Q: The target is orotate phosphoribosyltransferase from Paenibacillus: MSDEARQAASGQRQPMKETMFLTMDKQMMAQEIYKLAHLHGAFRMRNGGTSENYVDPYRFESDPRLMGAIGWEMSTFIPVGTEVLAGLELGGIPLVTVLSMETRLPAVFVRIEPRAYGTGRLAEGADVAGKKVCVIKDIVSTGKQVINSVNDLRAAGAIVTDAICVIEQDPAGRTNVEAEGVRFHALFTMDELATLGESGVPNIAE

The starting design is an 80-residue minibinder: MLEKLLERFEKVKDERQQNEIKIYLREYVKIENKLEKSKDPNERKKLERKLEITERVIEALFEGADPEEVYEIAQELHAV

Where do they meet?

A: Mainly binder helices 2 and 4 cover the target's helical Trp72 to Phe77, the following loop through Thr82, nearby Glu102 to Arg104, and strand residues Arg183 and His185. All structures and outcomes here are computed, not measured. Each trial starts from the best design so far, the incumbent.

Q: Tell me what Lys30Gly with Tyr71Asn does to affinity.

A: Lowers it sharply, by prediction. Lys30 on helix 2 forms a salt bridge with target Glu73, and Tyr71 on helix 4 rests against target Arg183 and His185. The variant cannot be placed reliably. Losing either interaction could matter, as could glycine loosening the helix.

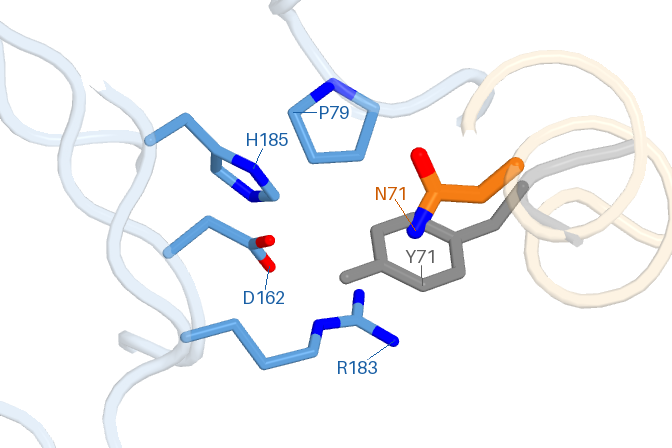
Tyr71Asn, overlaid on the earlier pose, with the old side chain gray, the new orange, and target Pro79, Asp162, Arg183 and His185 blue. Each close-up shows one of several predicted models, with close polar atoms joined by dashes; the text follows the consensus of the predictions, so the two can differ.

Q: Suppose someone swaps in Glu27Thr. Is that an upgrade for binding?

A: Yes, a predicted upgrade, and the new incumbent. Glu27 on helix 2 lies against target Thr76, close to the negative Glu73. Threonine only grazes Thr76 but probably relieves that repulsion. The pose shifts, and binder Lys30 gains a hydrogen bond to the backbone of target Met24.

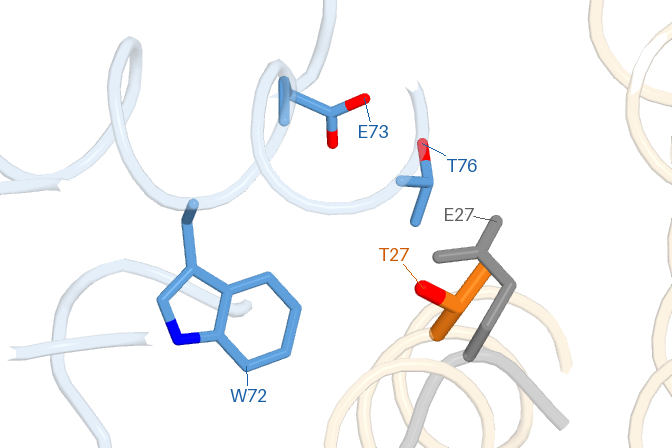
Glu27Thr beside target Trp72, Glu73 and Thr76.

Q: Sort His78Tyr into one of three bins: stronger binder, weaker binder, or no change.

A: Weaker binder, as modelled. His78 on helix 4 sits against target Thr76 and Phe77, hydrogen bonding to the Thr76 backbone. Tyrosine keeps that bond, adds one to the Phe77 backbone and reaches target His185, but stops packing against Thr76. The larger ring may fit less well.

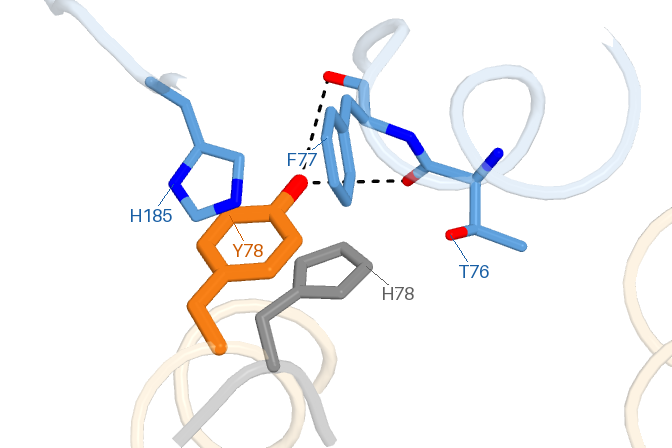
His78Tyr beside target Thr76, Phe77 and His185.

Q: What does Leu6Phe do to affinity?

A: Leaves predicted affinity about unchanged, so leucine stays. Leu6 on helix 1 leans on target Arg13, which phenylalanine merely brushes. Binder Lys30 also loses contact with target Trp72, at no evident cost.

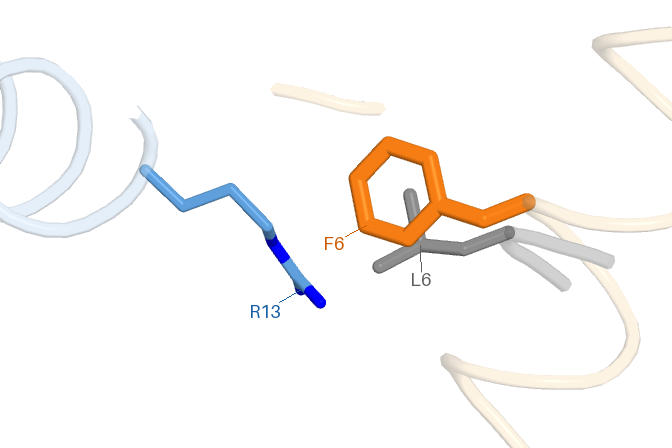
Leu6Phe beside target Arg13.

Q: Would Glu20Tyr be an upgrade?

A: No, more of a wash in the predictions, and it is not kept. Glu20 on helix 2 contacts target Val80 and hydrogen bonds to the Gly81 backbone. In a shifted pose, tyrosine retains Val80 and bonds to the Pro79 and Thr82 backbone instead, apparently an even trade.

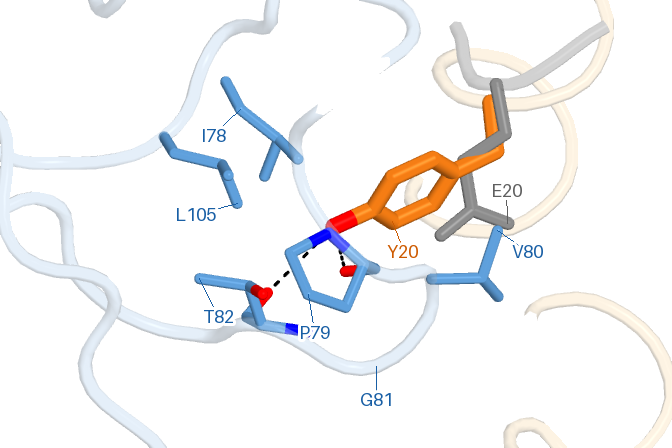
Glu20Tyr beside target Ile78 to Thr82 and Leu105.

Q: Which bin does His78Ile go in?

A: Much weaker binder, by prediction, with no dependable pose. Isoleucine's side chain cannot supply histidine's hydrogen bond to the backbone of target Thr76, and its branched shape may replace a flat ring poorly.

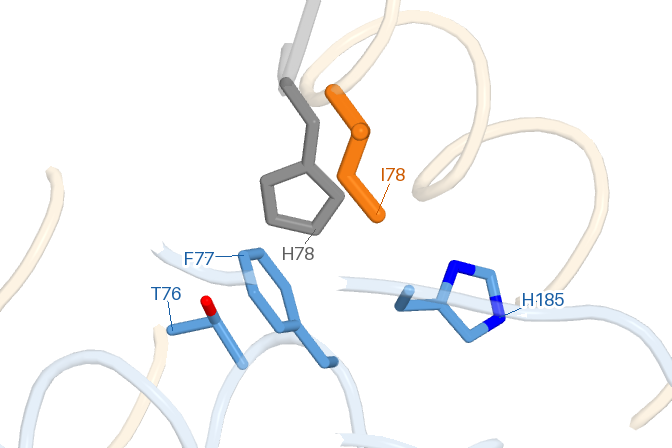
His78Ile with target Thr76, Phe77 and His185.

Q: Tell me what Gln17Ile does to affinity.

A: Lowers it, as computed. Neither residue at this helix 2 position touches the target consistently, and binder Lys30 gains contact with target Asp25. The contacts don't explain the decline.

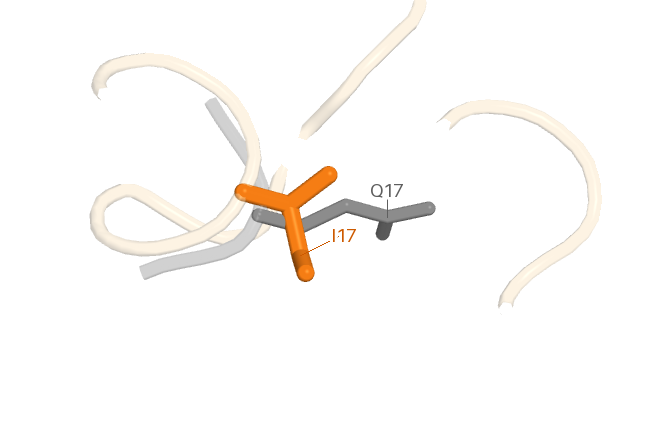
Gln17Ile, with no target residue near enough to draw.

Q: Suppose Ala74Val goes in. An upgrade?

A: Yes, a predicted upgrade, which joins Glu27Thr in the incumbent. Ala74 on helix 4 makes no lasting target contact, while valine just reaches target Thr76. It may fill a small gap, though so light a touch is a thin explanation.

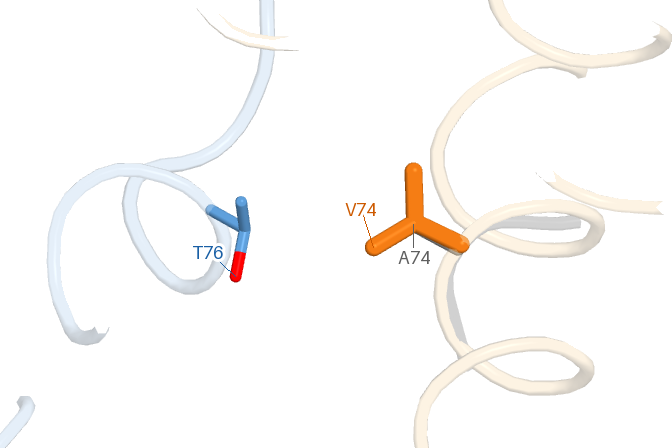
Ala74Val beside target Thr76.

Q: Sort Ile23Thr with Lys34Arg: stronger, weaker or no change?

A: Weaker, as modelled. Both sit on helix 2. Ile23 nestles against target Ser75 and Thr103, while the smaller, polar threonine trades Thr103 for Thr76. Arg34 presses more closely on target Asp25 than lysine does. Lost nonpolar packing is plausible, but neither substitution is tested alone.

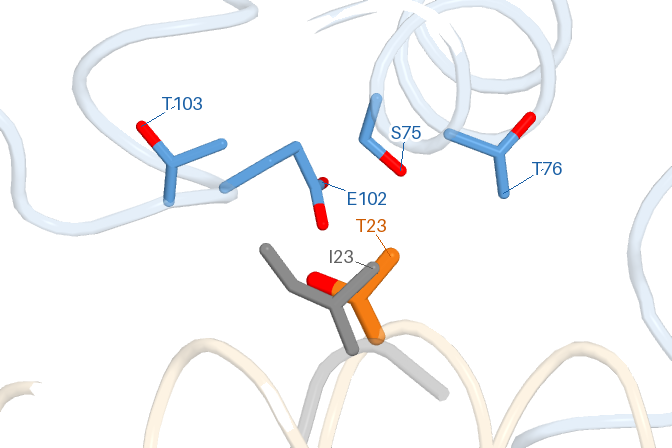
Ile23Thr beside target Ser75, Thr76, Glu102 and Thr103.

Q: What does His78Gln do to affinity?

A: Lowers predicted affinity greatly. Glutamine still meets target Phe77 but loses both the packing and the backbone hydrogen bond at Thr76. Polarity alone seems insufficient without histidine's shape.

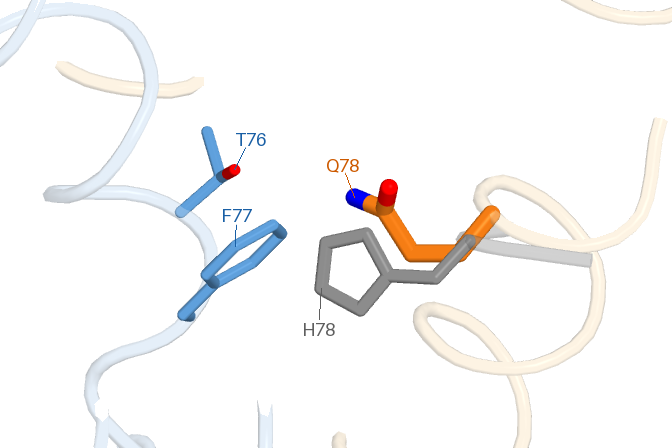
His78Gln beside target Thr76 and Phe77.

Q: Would Arg16Tyr with Lys34Arg be an upgrade?

A: No, a predicted downgrade. Arg16 on helix 2 skims target Gly81, Thr82 and Glu83, whereas tyrosine hydrogen bonds to the Thr82 backbone and meets Leu105. Arg34 turns a faint contact with target Asp25 into a salt bridge. These gains leave the result unexplained.

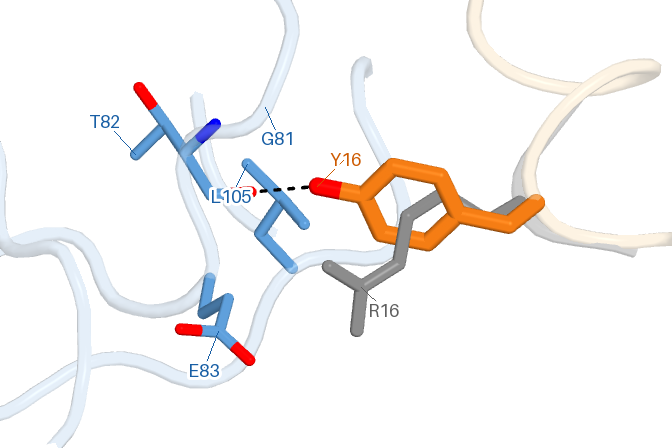
Arg16Tyr beside target Gly81, Thr82, Glu83 and Leu105.

Q: Which bin for Tyr71Ala?

A: Much weaker binder, as computed. Alanine cannot reach target Arg183 and His185, and binder Ile23 also loses target Thr103. The tyrosine ring probably braces helix 4 against the target's strands, helping seat the whole binder.

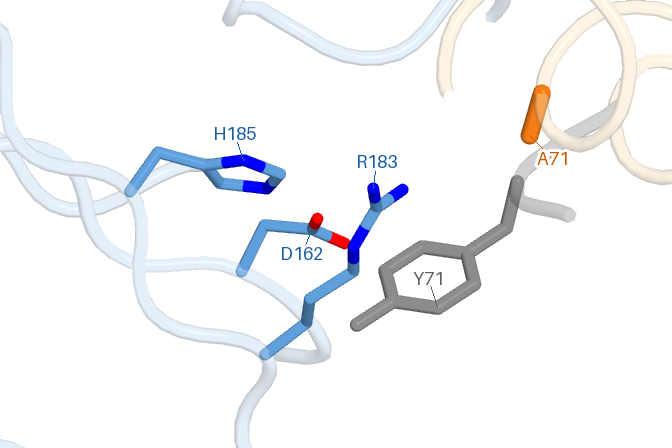
Tyr71Ala beside target Asp162, Arg183 and His185.

Q: Tell me what Asn19Gln with Glu68Trp does to affinity.

A: Lowers it steeply, by prediction. Position 19 on helix 2 contacts target Arg104 either way. On helix 4, Trp68 lies against target Arg183 but forfeits glutamate's salt bridge. The pose moves, and binder Ile23 leaves target Thr103. The missing charge pair is a suspect, though not isolated.

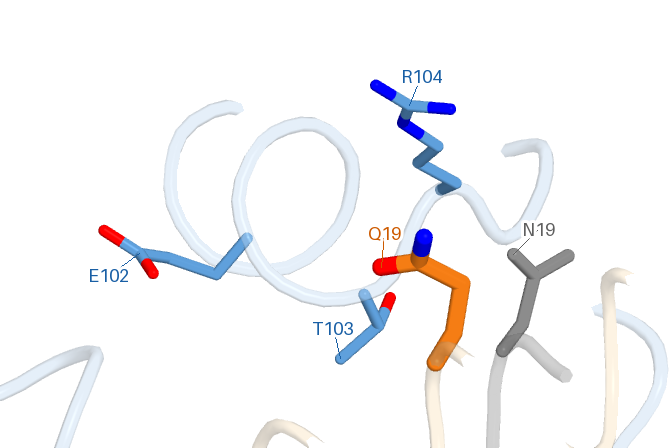
Asn19Gln beside target Glu102, Thr103 and Arg104.

Q: Suppose someone swaps in Thr27Tyr and Lys30Val. An upgrade?

A: No, a predicted wash, so the incumbent stays. Val30 keeps target Trp72 but loses lysine's links to target Thr23, Met24 and Glu73. As the binder shifts, Tyr27 firms up threonine's light contacts with target Trp72 and Thr76 and hydrogen bonds to Glu73, while binder Glu32 pairs with target Arg13. Gains may offset losses.

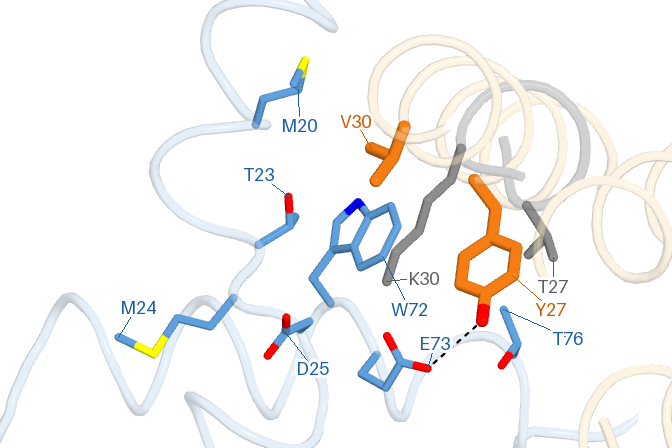
Thr27Tyr and Lys30Val near target Thr23, Met24, Trp72, Glu73 and Thr76.

Q: Sort Arg16Lys with Glu20Trp: stronger, weaker or no change?

A: Stronger, as modelled, and both enter the incumbent. Lys16 gives up arginine's glancing contacts. Where glutamate meets only target Val80 and Gly81, Trp20 spreads across Ile78 to Thr82 and Leu105, although binder Tyr71 stops packing against target His185. Covering that largely nonpolar patch plausibly helps, but the substitutions' effects cannot be separated.

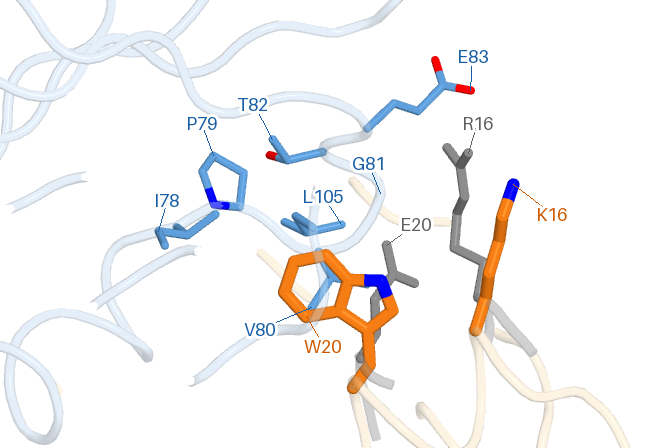
Arg16Lys and Glu20Trp beside target Ile78 to Glu83 and Leu105.

Q: What do Lys22Glu and Ile23Asp together do to affinity?

A: Lower predicted affinity severely. Lys22 on helix 2 has no persistent partner. Both new acids form salt bridges with target Arg104, but Ile23's packing against target Ser75 and Thr103 disappears. The binder shifts, bringing its Arg26 near the like-charged Arg104 and costing its Tyr24, Lys30 and Lys34 contacts. The new charge pairs seem a poor exchange.

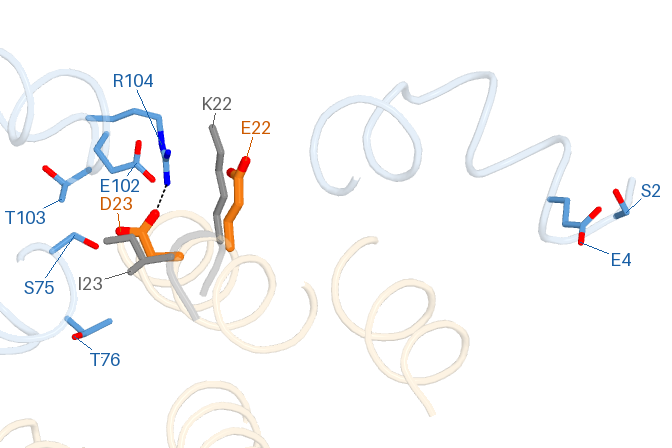
Lys22Glu and Ile23Asp near target Ser75, Thr103 and Arg104.

Q: Would Leu6Asp with Trp20Phe be an upgrade?

A: No, a predicted downgrade. Asp6 loses leucine's contact with target Ala9. Phe20 covers target Ile78 to Val80 but misses Gly81, Thr82 and Leu105, and binder His78 loses its packing and backbone bond at target Thr76, bonding to that side chain instead. Reduced coverage may be responsible, through either substitution.

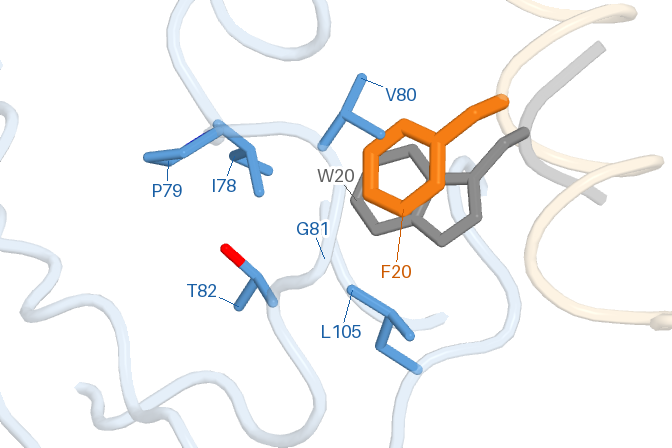
Trp20Phe beside target Ile78 to Thr82 and Leu105.

Q: Which design comes out best overall?

A: The one carrying Arg16Lys, Glu20Trp, Glu27Thr and Ala74Val, with a confidently modelled interface and far better predicted binding than the start: MLEKLLERFEKVKDEKQQNWIKIYLRTYVKIENKLEKSKDPNERKKLERKLEITERVIEALFEGADPEEVYEIVQELHAV

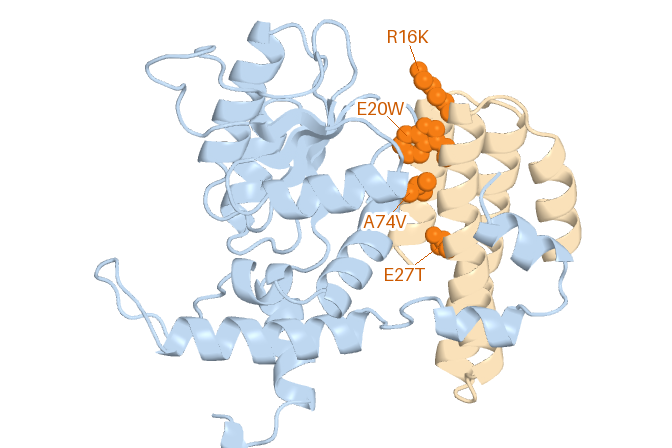
The final complex, with the target pale blue, the binder pale orange, and side chains changed from the start as orange spheres.

Q: What does this target want from a binder?

A: On binder helix 4, the predictions favor histidine at 78 against target Thr76 and Phe77, tyrosine at 71 against target Arg183, valine at 74, and probably an acid at 68. On helix 2, they favor a neutral residue at 27, near target Glu73. Paired substitutions also suggest a broad aromatic at 20 over the target's Val80 loop and a nonpolar side chain at 23. Binder Arg26, Lys30 and Lys34 complement target Glu102, Glu73 and Asp25.

The predictions argue against replacing the binder's His78, shrinking its Tyr71, or trading its Ile23 packing for polar contacts. Extra hydrogen bonds and salt bridges do not by themselves improve expected binding.